Mutations of a minibinder against a Microbulbifer tautomerase

The binder covers a surface of the Microbulbifer tautomerase made of an exposed β-strand, the helices on either side of it and a nearby loop. All structures and binding outcomes described here come from computational prediction, and none is measured.

Target sequence: MQLMVWVMHFKPIVLCSLVEGSRASLNKQALEQVIGRAYREHLSQPVTPRVIWMEVPSNQAFLEGKTSSVATLMAPVPDGTSNKLRHPFLYQLLEQWCLTTGGNKNEVVITAPDQSLSRAFLSANRKRMPPLRQITYIAKTLVRLVRSKSATGHFNTHINL

Starting binder, 63 residues: DDDDEKLLSSKNPADPALMIIIALGIFKGKKSSLIVSDNLSKESKKILKKLAKKYGIDLDFYS

Computed backbone of the complex, before any changes:
């Protein structure tokens, strides 16, 4: 009984990184409605997802080694959700995100991980952050992961793992 | 993994998608799907396909 109640109370934490002053940054409330609609319509999850917004300075977001206004979304889905179900969910997110922001769809990257994977990622990085700075730390952790593996600060076009 | 390192060191990878694949890939045994713009260099798409396959991530390109 407890397991079935837990499955019916899926509560995703959606991680959104975006560039300060970008069109996405100016439309957060509308974008949260976009996200909630995608969960309801494509995953039968009539939940209000919790969205964590991570704003990145304009000179610290890159696409193919060049500065950009790229937005990234990590929108978890229930563990075991088929790829056939994930694709319509992701493509509605992409489409409605771009309609809402008026932005370039080439600057949006969206992932739908299993919720347990998303939770493990967040848990692994939580110990060292003050509560008020967790959002910034998560964004910086993603950037640091690539920079520490590349071993150079000037690999705009390469990542050395 | 030496082949992966050669590929990455000599290529122009797409930074956000690549970082997502790596960050999620270290948590093995779970599923993830990722959509990325098809408007990337051929080299970036090749790197993304290789790493997504290595880490079992469902990668799809959109235009």

In the starting model, the binder's first strand pairs with the target strand around I110 and A112. On one side, the binder's second helix and the following loop lie against target T72, T111, L117 and F121. On the other, binder I35 and Y62 meet target Y91 and L94. Binder S41 and S44 hydrogen-bond to E64 in the target loop. Each round mutates the template, meaning the best design so far, and is compared with it.

Round 1. The mutation is F to Y at position 27, in the loop after the binder's second helix, where the phenyl ring rests on target L117, A120, F121 and A124. The Y27 form is predicted to perform on a par with the template, which is retained. The pose shifts, and tyrosine keeps L117 and A120 but leaves F121 and A124. This nonpolar patch seems to accept either ring, with no evident use for a hydroxyl.

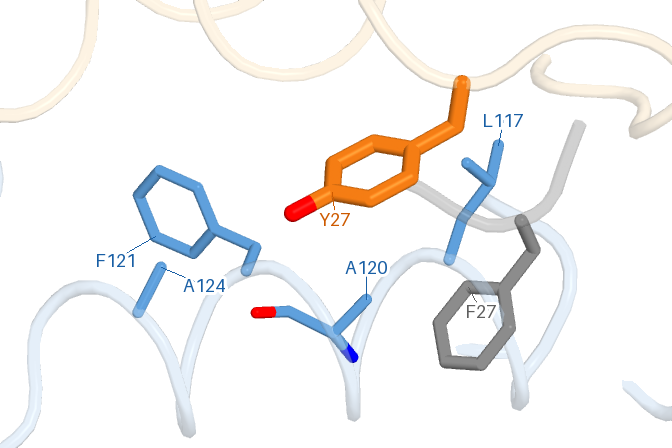
F to Y at position 27 near target L117, A120, F121 and A124, with the old binder laid onto the new pose, the old side chain gray, the new one orange and target residues blue. Here and below, any dashes link polar atoms that lie close in one sampled model; the discussion ignores those that don't recur across predictions.

Round 2. The mutations are L to F at position 40 and S to E at position 44. Binder L40, in a loop, lies against target E64, and S44, in the third helix, hydrogen-bonds to the same glutamate. The variant's predicted affinity sinks far below the template's, and both mutations are dropped. The complex cannot be modelled reliably, so new contacts are unknown. Replacing a hydrogen-bond donor with a carboxylate beside E64 plausibly causes repulsion, although the bulkier F40 may also contribute.

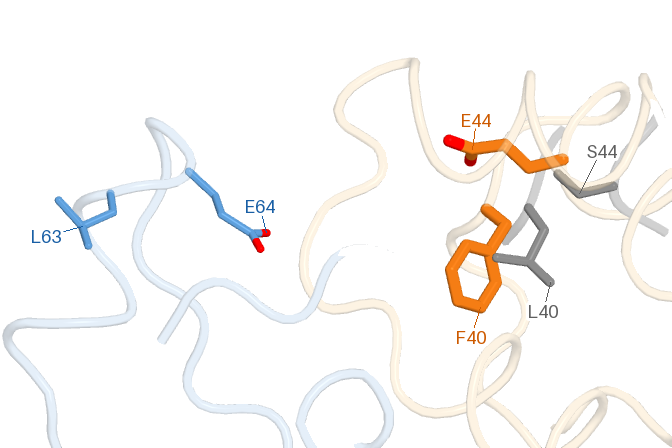
L to F at position 40 and S to E at position 44, with target L63 and E64.

Round 3. The mutations are P to N at position 13 and Y to L at position 62. Binder P13, in a loop, only grazes target E64 and G65. Y62, on the second strand, contacts target Y91, L94 and K105 and hydrogen-bonds to the backbone of K105 and V108. The variant is predicted to bind much more weakly than the template and is discarded. No dependable pose emerges. Leucine has neither the reach nor the hydroxyl of tyrosine, which makes position 62 the likelier cause, though removing the proline could also loosen its loop.

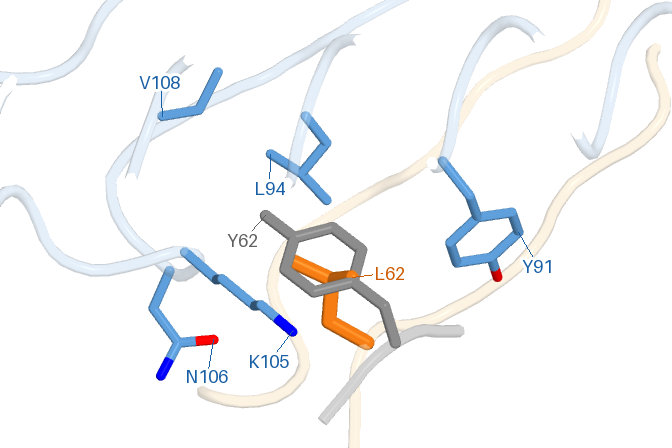
Y to L at position 62, with target Y91, L94, K105, N106 and V108.

Round 4. The mutation is L to M at position 18, a residue of the binder's second helix with no persistent target contact. Swapped into the template, it leaves predicted binding essentially unaltered and is not kept. The pose moves, but methionine also makes no lasting contact. An exchange of similarly sized nonpolar side chains appears to matter little here.

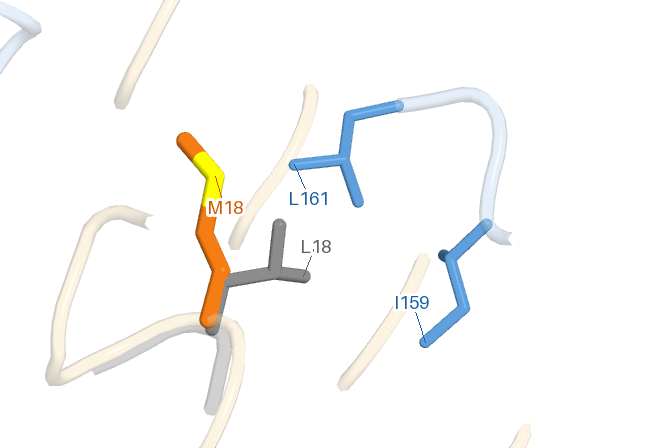
L to M at position 18, with target I159 and L161.

Round 5. The mutation is S to H at position 10, in the loop after the binder's first helix, where serine does not regularly touch the target. With H10, the binder is expected to bind the target more avidly, and this variant becomes the template. The pose shifts, yet histidine forms no stable contact either. The contacts do not explain the gain, which may be an indirect effect on the loop.

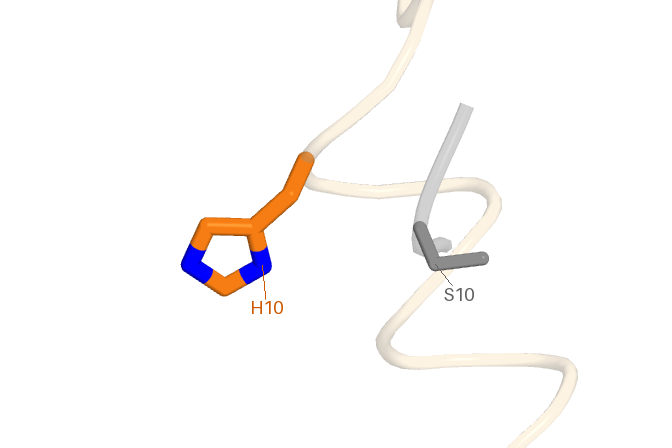
S to H at position 10, with the old binder laid onto the new pose and no target residue close enough to be drawn.

Round 6. The mutations are N to Y at position 12 and K to Y at position 30, both in binder loops. N12 just brushes target E64, while K30 hydrogen-bonds to target S116 and lies on L117. In predicted binding, the advantage goes to the variant, and both mutations enter the template. In a shifted pose, Y12 settles against target E64 and G65, and Y30 covers D114, S116 and L117. Binder A17 now reaches target V109 and binder K31 hydrogen-bonds to N83, while binder S32 loses its bond to T111. The broad rings may bury more surface at the interface edges, but neither can be credited separately.

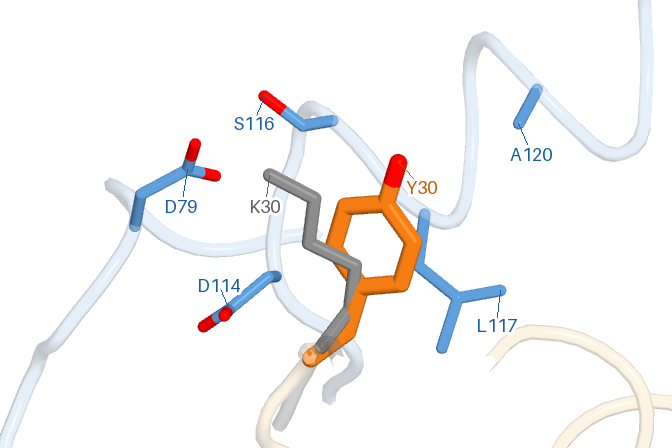
K to Y at position 30, with target D114, S116, L117 and A120.

Round 7. The mutations are A to Q at position 17 and S to K at position 33. Binder A17, in the second helix, touches target V109. S33, on the first strand, sits against target R86, and its backbone hydrogen-bonds to T111 and A112. This form is predicted to perform far worse than the template and is set aside. Its placement on the target is too uncertain to assign contacts. Both mutations put long side chains where small ones fitted, and lysine adds positive charge near R86, so crowding or repulsion could be responsible.

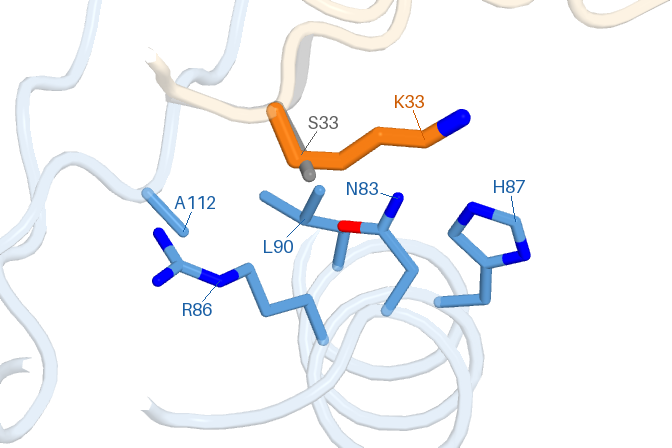
S to K at position 33, with target N83, R86, H87, L90 and A112.

Round 8. The mutations are E to R at position 5 and S to D at position 9, both in the binder's first helix and without sustained target contacts. The variant's predicted affinity falls below that of the template, which stays. Neither new residue engages the target, but binder Y12 loses target E64 and binder L24 loses T111. The altered charges might reposition the helix, although the contacts offer no firm explanation.

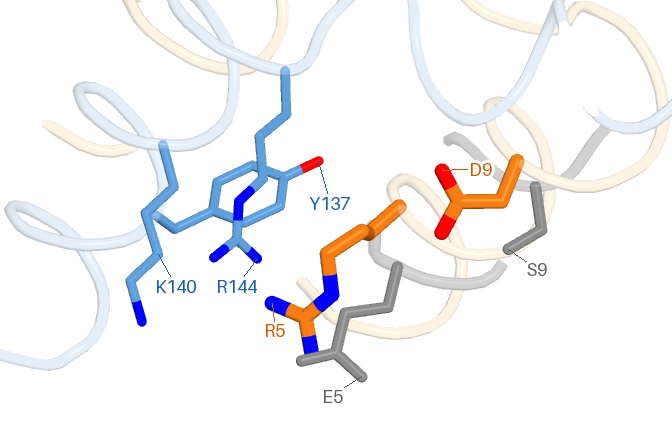
E to R at position 5 and S to D at position 9, with target Y137, K140 and R144.

Round 9. The mutations are D to L at position 4 and L to R at position 40. Binder D4, in the first helix, has no regular target partner, and L40 rests on target E64. The variant is predicted to bind more tightly than the template and replaces it. L4 still lacks a target partner, and R40 lies against E64. Binder A14 gains a backbone hydrogen bond with E64, and binder L24 trades target T111 for M74. Binder Y12 and D58 cease to pack against target E64 and H87, respectively. Positive charge beside E64 is a plausible benefit, but no salt bridge is seen and L4 may share the credit.

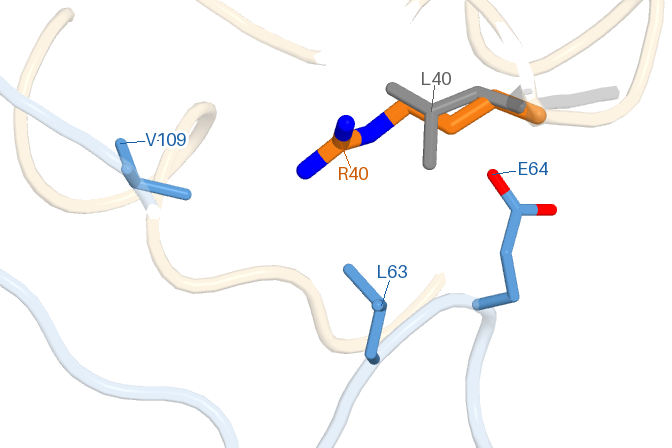
L to R at position 40, with target L63, E64 and V109.

Round 10. The mutations are I to A at position 20 and L to N at position 24, on the contact face of the binder's second helix. I20 sits on target T72 and T111, and L24 on M74 and L117. Introduced into the template, the pair severely impairs predicted binding and is rejected. A20 only skims target V109 and T111, and N24 retains just L117. Binder P16 loses target T72, and the backbone bonds from binder A14 to E64 and binder S33 to T111 disappear. Removing nonpolar bulk probably leaves the helix poorly seated on the target sheet.

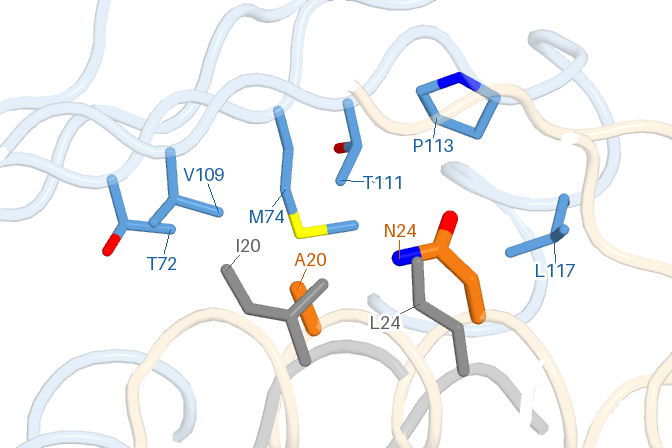
I to A at position 20 and L to N at position 24, with target T72, M74, T111 and L117.

Round 11. The mutation is I to T at position 20, again replacing the isoleucine that spans target T72 and T111. With T20, the binder is expected to bind less avidly, so the template stands. Threonine keeps T111 but not T72, and the pose shifts. Binder D58 packs against target H87 again, but binder A14 loses its bond to E64 and binder L24 leaves M74. Threonine is branched like isoleucine but smaller and polar, which suggests that this site depends on nonpolar volume.

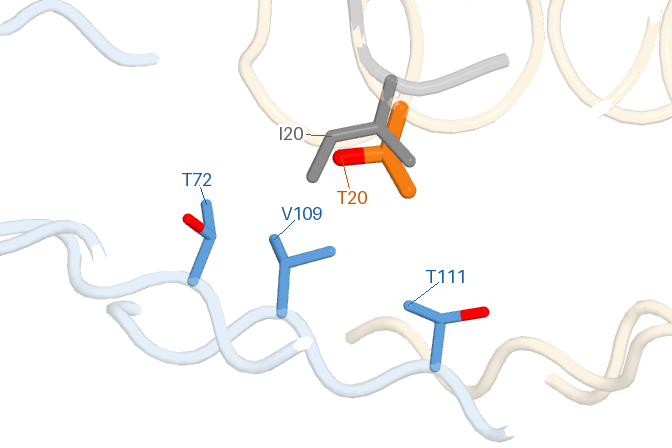
I to T at position 20, with target T72, V109 and T111.

Round 12. The mutation is I to L at position 26, at the end of the binder's second helix, with no consistent target contact. In predicted binding, the advantage goes to the template, and I26 is retained. Leucine does not engage the target either. Binder L24 loses target M74, while binder D58 regains packing on H87. Side-chain shape here may influence how the helix sits, but no direct contact accounts for the decline.

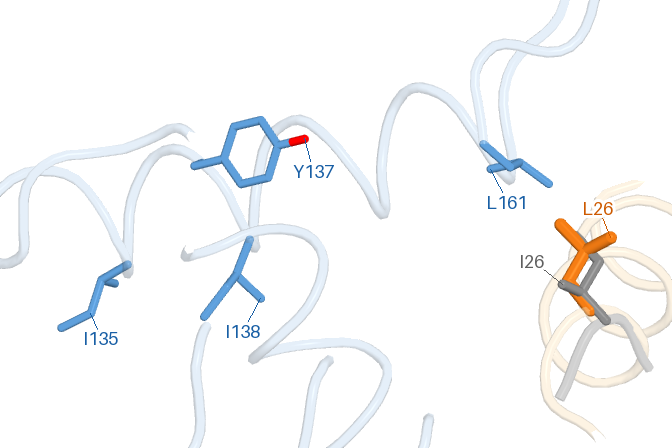
I to L at position 26, with target I135, Y137, I138 and L161.

Round 13. The mutations are L to I at position 34 and I to L at position 47. Binder L34, on the first strand, contacts target T111, and I47, in the third helix, has no lasting target contact. This form is predicted to perform on a par with the template and is not adopted. I34 touches target V109 as well as T111, while L47 remains out of contact. Both exchanges preserve size and nonpolar character, which probably explains their small net effect.

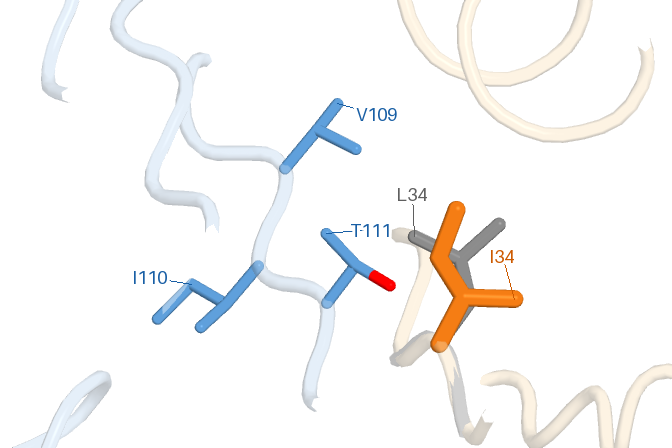
L to I at position 34, with target V109, I110 and T111.

Round 14. The mutations are I to P at position 26 and Y to E at position 30. Binder I26 has no regular target partner, and Y30 lies on target S116 and L117. The variant's predicted affinity drops below the template's, and neither mutation is kept. P26 makes no stable contact. E30 hydrogen-bonds to S116 and touches L117, but brings negative charge near target D79 and D114. Binder K31 also approaches the like-charged target R86, binder I20 loses T72 and binder L24 gains F121. Repulsion is a reasonable explanation, but proline may distort the helix end, and even leucine at position 26 was unfavorable.

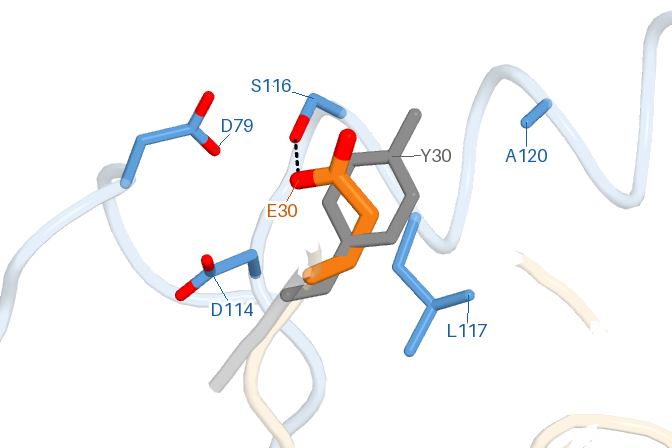
Y to E at position 30, with target D79, D114, S116 and L117.

Round 15. The mutation is I to K at position 20, where the binder's isoleucine rests on target T72 and T111. The variant is predicted to bind more weakly than the template, which keeps I20. Lysine retains both contacts and extends to target L161, hydrogen-bonding to its backbone. However, the backbone bonds from binder A14 to E64 and binder S33 to T111 are lost. Binder L24 moves from target M74 to T111, and binder D58 packs on H87. Together with the alanine and threonine variants, this suggests that compact nonpolar bulk seats the helix best, and that extra contacts do not compensate.

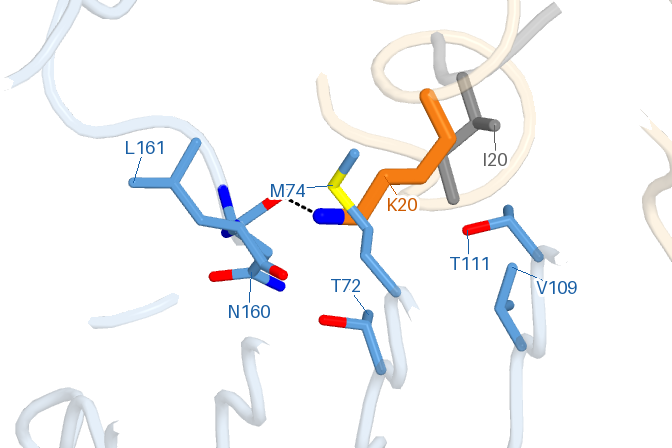
I to K at position 20, with target T72, M74, T111 and L161.

Round 16. The mutations are L to R at position 8 and L to I at position 34. Binder L8, in the first helix, makes only glancing contact with target R144, and L34 lies on T111. Swapped into the template, the pair does not appreciably alter predicted binding and is not carried forward. R8 has no steady partner, and I34 again adds target V109. The contact with R144 appears dispensable.

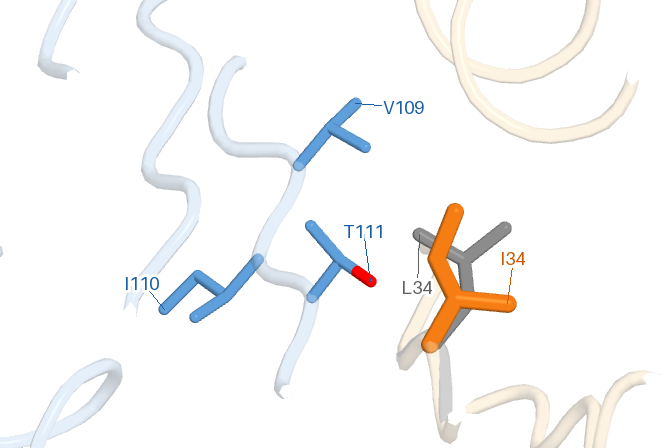
L to I at position 34 in the variant that also carries R8, with target V109, I110 and T111.

Round 17. The mutation is L to I at position 34 alone, at the binder strand residue facing target T111. With I34, the binder is expected to bind much as before, and the template is unchanged. Isoleucine again touches both V109 and T111, so this added contact brings no evident benefit. The result also implies that L47 and R8, its earlier companions, are close to neutral.

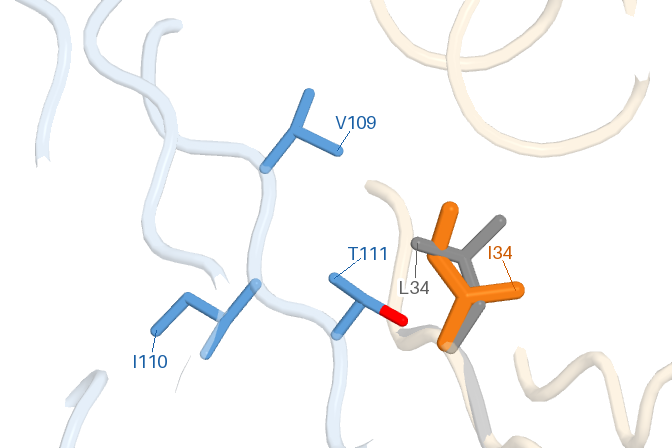
L to I at position 34 as the only mutation, with target V109, I110 and T111.

The best design overall is the template from round 9. It carries D to L at position 4, S to H at position 10, N to Y at position 12, K to Y at position 30 and L to R at position 40. It is predicted to bind far better than the starting design, and its interface is modelled with confidence.

Final binder: DDDLEKLLSHKYPADPALMIIIALGIFKGYKSSLIVSDNRSKESKKILKKLAKKYGIDLDFYS

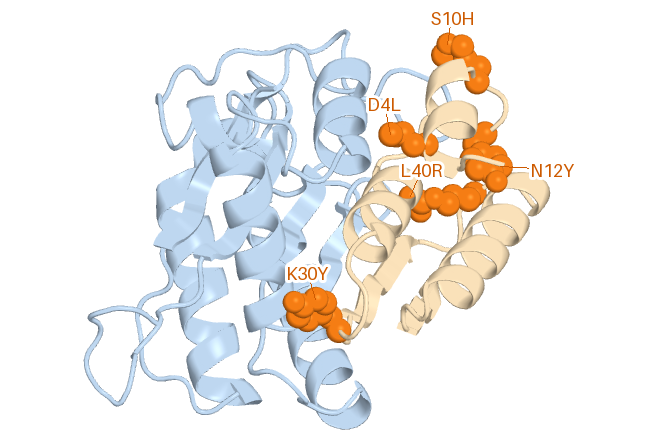
The whole final complex, with the target pale blue, the binder pale orange and side chains that differ from the start as orange spheres.

The predictions favor a binder that pairs its backbone with target I110 to D114 and packs nonpolar side chains on both sides of that strand. Binder position 20 does best with isoleucine over target T72 and T111, and smaller or charged replacements fare worse. Position 27 accepts either aromatic ring tested against target L117 and A120, and position 34 accepts leucine or isoleucine. Binder I35, never mutated, covers target L90, Y91 and L94.

Evidence from paired mutations is less specific. It favors leucine at binder position 24 against target M74 and L117, tyrosine at 62 for packing and hydrogen bonding, tyrosine at 30 over target S116 and L117, and small residues at 17 and 33. Around target E64, the preferred arrangement has serine donors at binder positions 41 and 44 and arginine at 40. The predictions argue for avoiding acidic side chains near target E64, D79 and D114, and a long basic one at position 33 beside target R86. They also favor histidine at binder position 10 and isoleucine at 26, although neither steadily touches the target.